Side-chain replacements in a minibinder against a Nitrobacter GTA-like protein

The target is a gene transfer agent (GTA) like protein from Nitrobacter.

Target sequence: MTDHSTSPSSRQLQFAGKVRTFNLNDPRVLAMILGGAKLKQVAKMVTIARLGIGRAPLAGQYGDTPEACHKRFLEQVYSVTDVENVIALGLIGGGMAEDEAFALVDEHVSGKPLSANALIASETIAAFCDRSEKTKQTP

Starting minibinder sequence: SERAARRAGVRFLQRIEGLLEPAIRMSPDARPRAVREIIRLSEQRYDALLNSPAAGSPLYRLERRYLRKIIAALRQFLADQ

Computed backbone of the complex, before any changes:
Amino acid sequence: MTDHSTSPSSRQLQFAGKVRTFNLNDPRVLAMILGGAKLKQVAKMVTIARLGIGRAPLAGQYGDTPEACHKRFLEQVYSVTDVENVIALGLIGGGMAEDEAFALVDEHVSGKPLSANALIASETIAAFCDRSEKTKQTP
Amino acid sequence: SERAARRAGVRFLQRIEGLLEPAIRMSPDARPRAVREIIRLSEQRYDALLNSPAAGSPLYRLERRYLRKIIAALRQFLADQ
């Protein structure tokens, strides 16, 4: 029983021409107030899941930032995955649909000699990381 | 390929994130219907992964593990309403 007339949180107050009962301590009202917080916890679980299966696309030696990825290219310690992901992400950022970008990588980068594609990836990450580098403004 | 499968899982979970965002702000009367739809979609994805030829792959096992936890949490949310 939600008998708000005897609850310590219940108040009888003059409002809109009448004495009316005000009580926030009601199961329906509490569900309205608190239910959002429970779903936020589930949304956090979904975000953690997405990150877990997605893995940071630039993760590798030195970390998962664009700067760490760039350092791997500068030091020639990048992976095949680095080359594939930088090219795909660069194409997407250049306006290509995601599925098309990854299909092109699967067809033209994966399982192929890396030299030309590593150069493309290196220039792509460098352009992002050093926006003021003048010698790279003419690639 | 494993990259295509990973991206499909990311896209699915992004979709679920997008459905949960407005559900968080829904009224108690409207919210359960939205949550049940999210459960239905997640169970469909789970079953699709389970019935795939690649069901035994580490990636699909990981995604199913996450989906099971998400579905259980959403079902508990509904039970508490």

Every structure described here, and every conclusion about binding, comes from computational prediction rather than measurement.

The first candidate is R3Y+G9V+P28M. In the starting design, which serves as the parent, R3 of helix 1 forms salt bridges with the target's E84 and D106 and lies against F102, G9 grazes target I53, and the loop residue P28 rests on target A31 and M32. The combination is predicted to impair binding and is discarded. No reliable bound arrangement emerges, so the loss of charge pairing is only one possible cause.

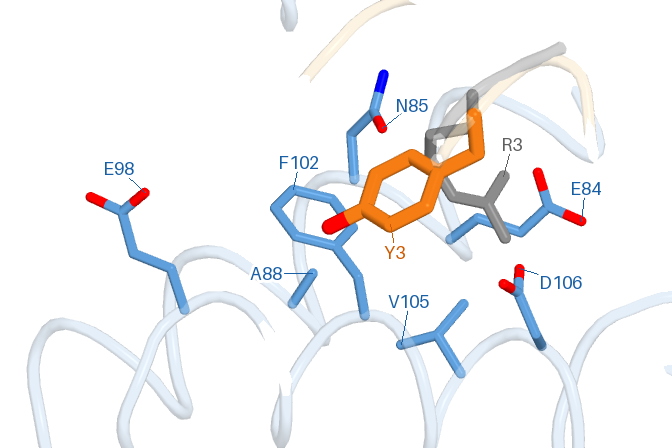
R3Y overlaid on the parent's pose near target E84, F102 and D106, with the old side chain gray, the new one orange and target residues blue. Dashes in these pictures mark polar contacts in a single prediction; the text follows the consensus of the predictions, so the two can differ.

R7K+V10L+E17K alters helix 1 alone. R7 brushes the target's E98 and F102, V10 meets target R50 and I53, and E17 lies against target V46, hydrogen-bonds to T47 and forms a salt bridge with R50. These replacements are predicted to impair binding, and the candidate cannot be placed with confidence. A lysine facing the target's arginine could turn attraction into repulsion, although its effect is not isolated.

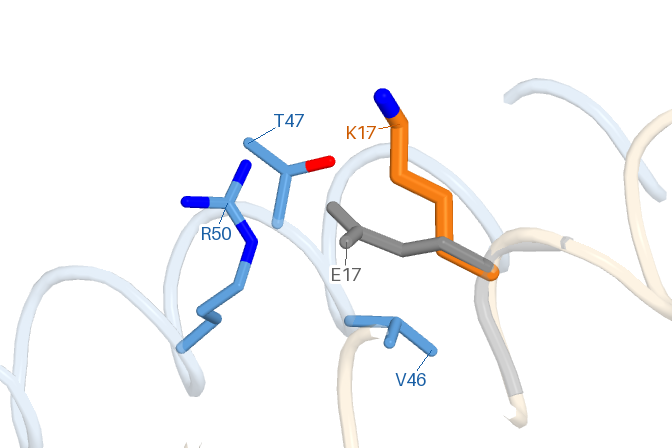
E17K overlaid on the parent's pose beside target V46, T47 and R50.

R61F changes a helix 3 arginine that has no persistent contact with the target. It is predicted to improve binding and becomes the parent. The phenyl ring settles among the target's P57, N85, A88, L89, I92 and F102, a largely nonpolar pocket that probably suits it far more than a charged group. The interface also rearranges: binder Y46 hydrogen-bonds to target D99, binder L62 reaches target P57 and binder R64 pairs with target E98, while binder R3 and R6 release target D106 and I53, respectively.

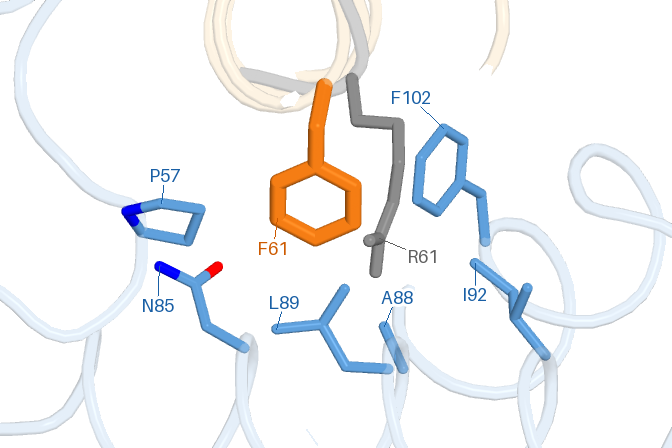
R61F among target P57, N85, A88, L89, I92 and F102, with the earlier binder overlaid on the new pose.

In Q14E, a helix 1 glutamine lying against the target's R50 becomes an acid. Predicted binding is essentially unchanged, and the parent is kept. The glutamate still touches R50 but forms no salt bridge, which may explain why the charge adds nothing.

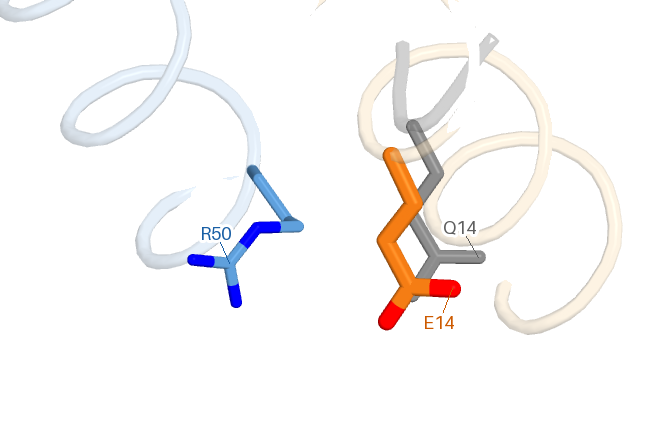
Q14E beside target R50.

L20V+R31M+D80I touches each helix. L20 nestles among the target's L39, V42, A43 and V46, R31 leans on target L39, and D80 only skims target K38. The set is predicted to impair binding severely, leaving no dependable model of the complex. Valine may be too short for the nonpolar patch that leucine covers, but the other replacements could also contribute.

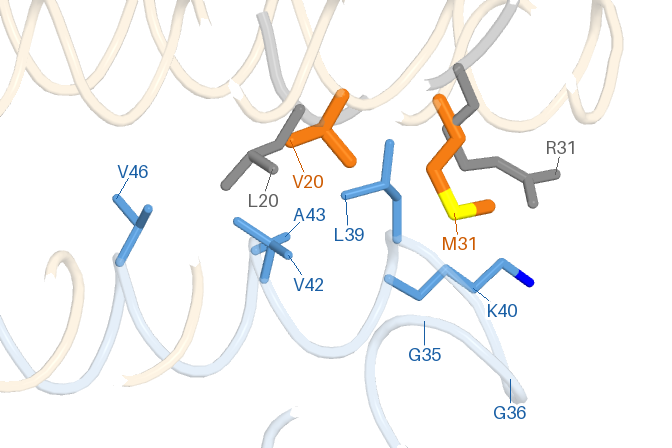
L20V and R31M near target L39, V42, A43 and V46.

The candidate E17P+A23I+Y66F replaces the glutamate paired with the target's R50, an alanine at the edge of target L39, and a helix 3 tyrosine resting on target A49 and I53. It too is predicted to impair binding greatly, and its placement is uncertain. Proline is a plausible cause, since it removes the charge and interrupts backbone hydrogen bonding within helix 1, though it is not tested alone.

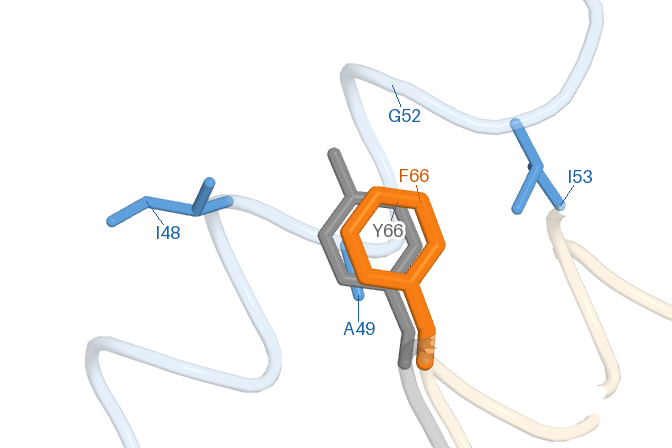
Y66F beside target I48, A49, G52 and I53.

E17H changes only the glutamate that engages the target's V46, T47 and R50. Histidine here is predicted to impair binding, so the parent stands. It preserves the hydrogen bond to T47 and touches target A43, but loses V46 and R50. The hydrogen bond therefore seems insufficient without the salt bridge and the packing around it.

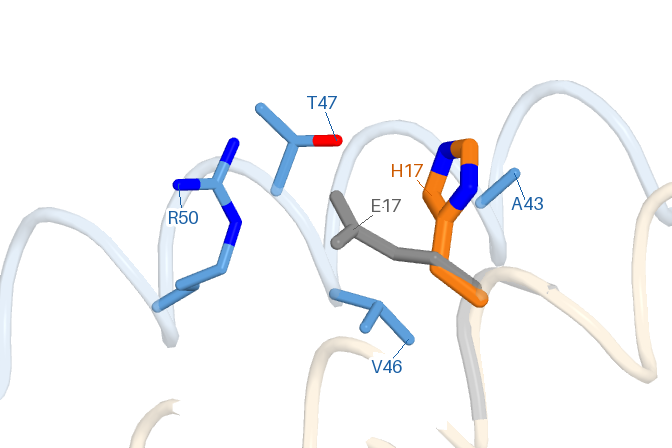
E17H among target A43, V46, T47 and R50.

D80I on its own replaces the aspartate at the end of helix 3 that skims the target's K38. No appreciable change in binding is predicted, and it is set aside. Isoleucine lies against the lysine while a few contacts elsewhere lapse. The position appears tolerant, which suggests that the earlier loss with L20V+R31M+D80I involves the other replacements.

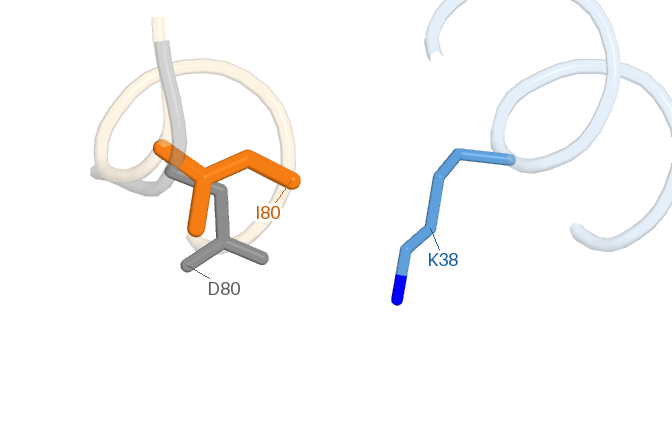
D80I beside target K38.

L13V shortens a helix 1 residue that touches the target's V46, A49, R50 and I53. The candidate is predicted to bind about as well as the parent, which is retained. Valine reaches only V46 and R50, but binder E63 gains target I53 and binder I70 gains target M45, perhaps in compensation.

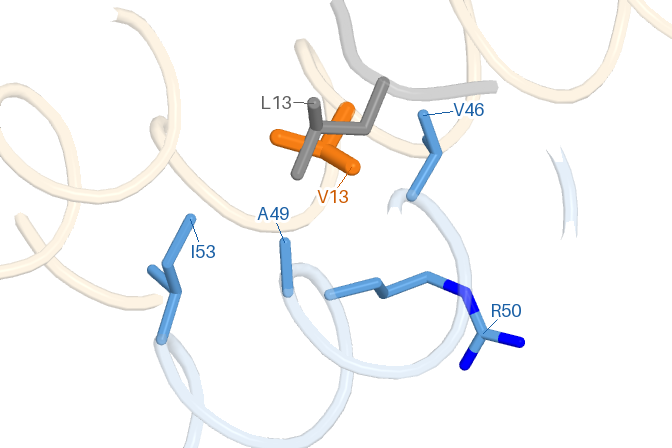
L13V among target V46, A49, R50 and I53.

A55Y enlarges a loop residue in marginal contact with the target's E98. It is predicted neither to improve nor to impair binding, and is not adopted. The tyrosine finds no lasting partner, so its bulk presumably adds no interface.

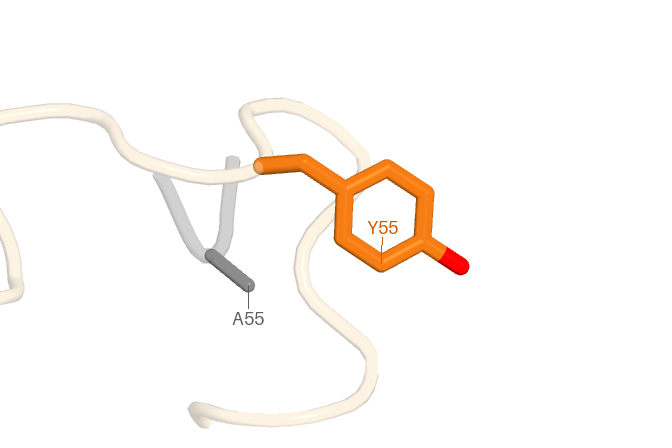
A55Y, with no target residue close enough to be drawn.

E17D+V35A+Y46R shortens the glutamate paired with the target's R50 and alters helix 2, where V35 touches target L39 and Y46 hydrogen-bonds to target D99. Binding is predicted to stay much the same, and the parent remains. A35 and R46 make no persistent contacts, while small gains along helix 3 accompany small losses along helix 1. D17 gives up the target's V46 and T47 but keeps the salt bridge to R50. Set beside the histidine result, this points to negative charge as the main requirement at position 17, although the accompanying replacements complicate the comparison.

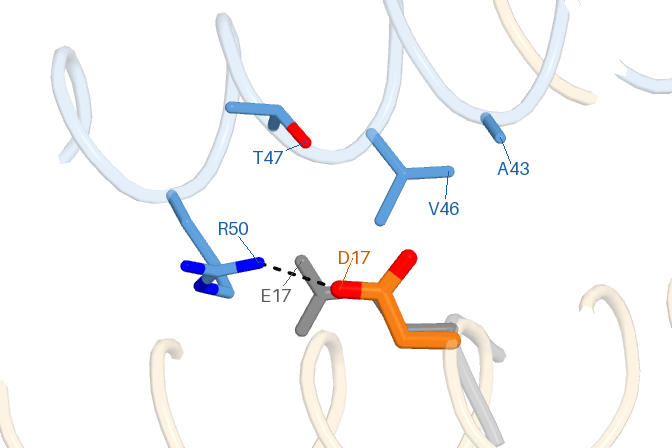
E17D near target A43, V46, T47 and R50.

V10F+E17M+L20W runs along the binding face of helix 1, where V10 meets the target's R50 and I53, E17 pairs with R50, and L20 covers the patch around target V42 and V46. The trio is predicted to impair binding sharply and yields no trustworthy bound structure. The aromatic rings may crowd the closely opposed helices just as the salt bridge is removed, but these effects cannot be separated.

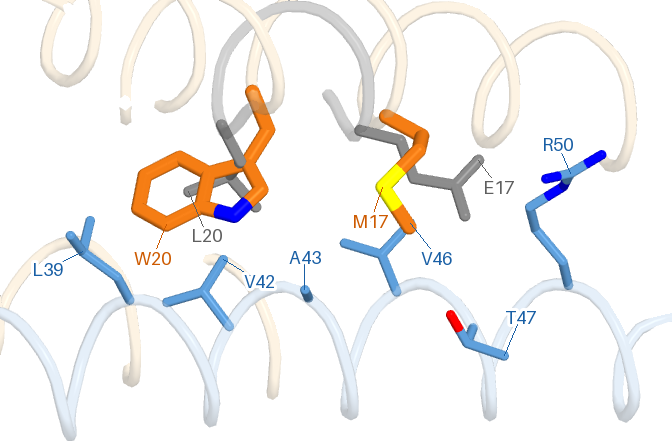
E17M and L20W facing target L39, V42, A43, V46, T47 and R50.

I24T places a smaller, polar side chain at the end of helix 1, where isoleucine touches the target's G36, L39 and K40. Predicted binding holds level, and the replacement is not kept. Threonine retains L39 and K40, so the contact with G36 seems dispensable.

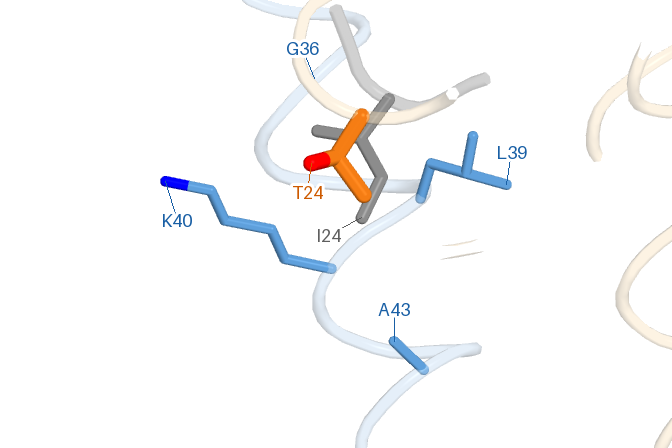
I24T beside target G36, L39, K40 and A43.

In L50W+F77L+D80Y, the original L50 of helix 2 lies against the target's D99, F77 of helix 3 rests on target K38 and L39, and D80 skims K38. The prediction is for little difference in binding, so the parent continues. W50 adds target E98, L77 keeps the same partners, and Y80 merely brushes target P27, R28 and A31. None appears to fill a new pocket.

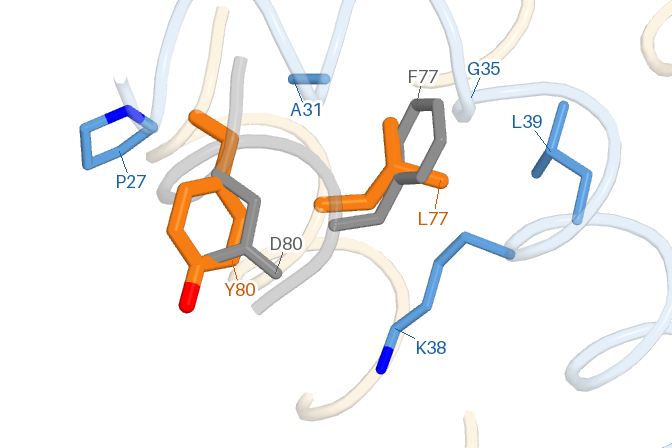
F77L and D80Y near target P27, A31, G35, K38 and L39.

K69E reverses the charge of a helix 3 lysine that forms a salt bridge with the target's E84. The reversal is predicted to impair binding and is rejected. The glutamate only grazes target M45, and binder R65 and R68 also lose their salt bridges to target D106, although binder R6 regains target I53. An acid facing this acidic surface probably unsettles the neighboring charge pairs as well as its own.

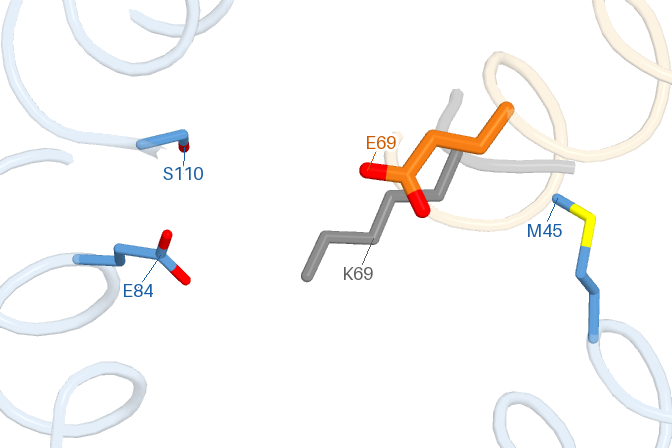
K69E near target M45, E84 and S110.

I24W introduces a large ring where isoleucine meets the target's G36, L39 and K40. This replacement is predicted to impair binding, and the parent is unchanged. Tryptophan keeps the same partners, but binder L20, F61 and R64 lose target L39, N85 and F102, respectively, while binder R68 gains target A103. Since threonine is tolerated here, the extra bulk may be nudging the binder out of position.

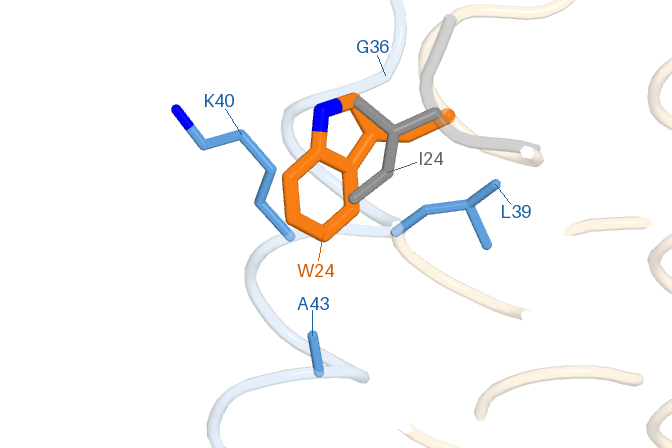
I24W beside target G36, L39, K40 and A43.

R64M replaces a helix 3 arginine that forms a salt bridge with the target's E98 and lies against F102. It is predicted to improve binding substantially and is carried forward, with R61F, as the parent. Methionine keeps F102 and gives up the salt bridge, while binder R68 gains target A103. These contacts do not fully explain so large a gain, but a nonpolar side chain may suit the aromatic ring better, and exposed salt bridges often contribute little.

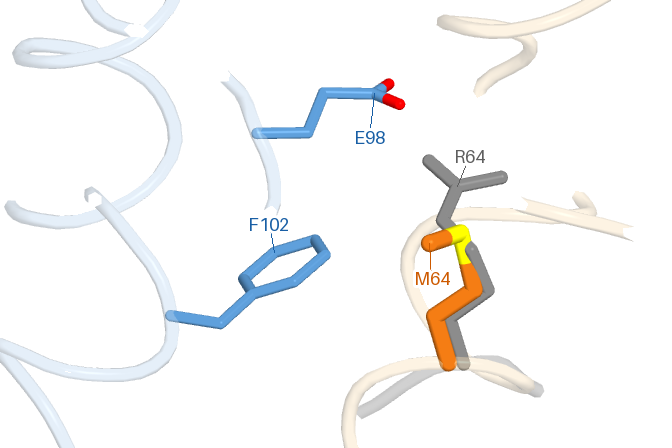
R64M beside target E98 and F102.

Q14E+L62T+D80I combines replacements of the glutamine against the target's R50, a helix 3 leucine touching target I53 and P57, and the aspartate skimming target K38. Together they are predicted to improve binding, and all are kept. T62 stays on I53 and hydrogen-bonds to the backbone of target R55, while binder L59 gains target G54 and helix 1 sheds a few contacts. E14 and I80 make no new contacts. Both were neutral alone in the earlier parent, making the threonine the likeliest contributor, though no candidate isolates it.

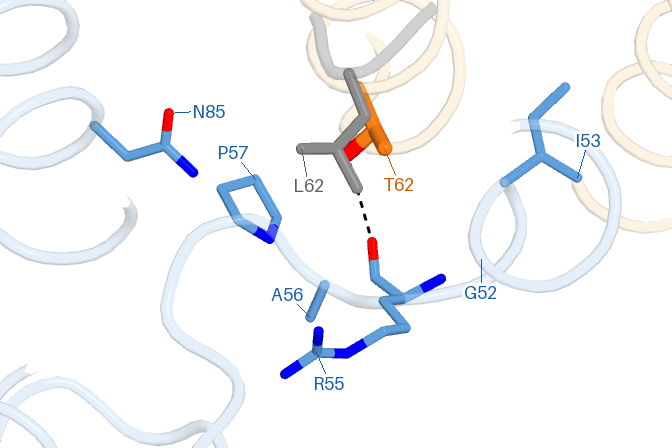
L62T near target G52, I53, R55, A56 and P57.

The best design carries Q14E+R61F+L62T+R64M+D80I. Its interface is modelled with confidence, and it is predicted to bind far better than the starting design.

Final minibinder sequence: SERAARRAGVRFLERIEGLLEPAIRMSPDARPRAVREIIRLSEQRYDALLNSPAAGSPLYFTEMRYLRKIIAALRQFLAIQ

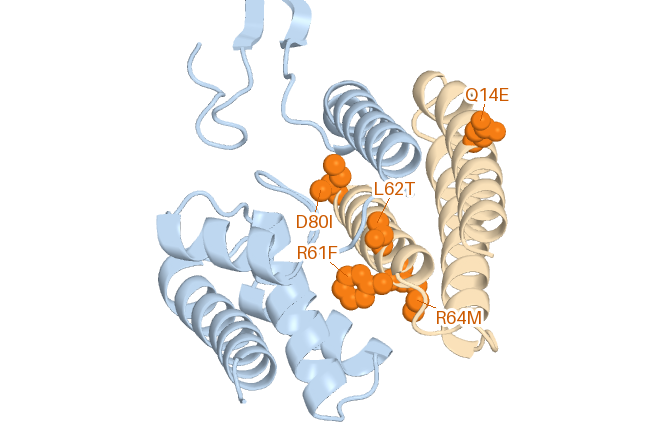
The final complex, with the target pale blue, the binder pale orange and the side chains that differ from the start as orange spheres.

Against this target, the predictions favor a binder that covers both the helix running from L39 to I53 and the surface around F102. Binder helix 3 supplies the gains, with an aromatic ring at position 61 in the pocket lined by target P57, A88, L89 and F102, a flexible nonpolar residue at 64, and probably a small hydrogen-bonding residue at 62 for the target's R55 backbone. Basic side chains at binder positions 65, 68 and 69 complement target E84, D99 and D106. On helix 1, the predictions favor an acid at 17 to pair with target R50 and aliphatic residues at 13 and 20 against target V46, while positions 14, 55 and 80 appear permissive. They argue against removing the charge at 17, placing an acid at 69 or adding a bulky ring at 24, and, less certainly because other replacements were present, against resizing the leucine at 20.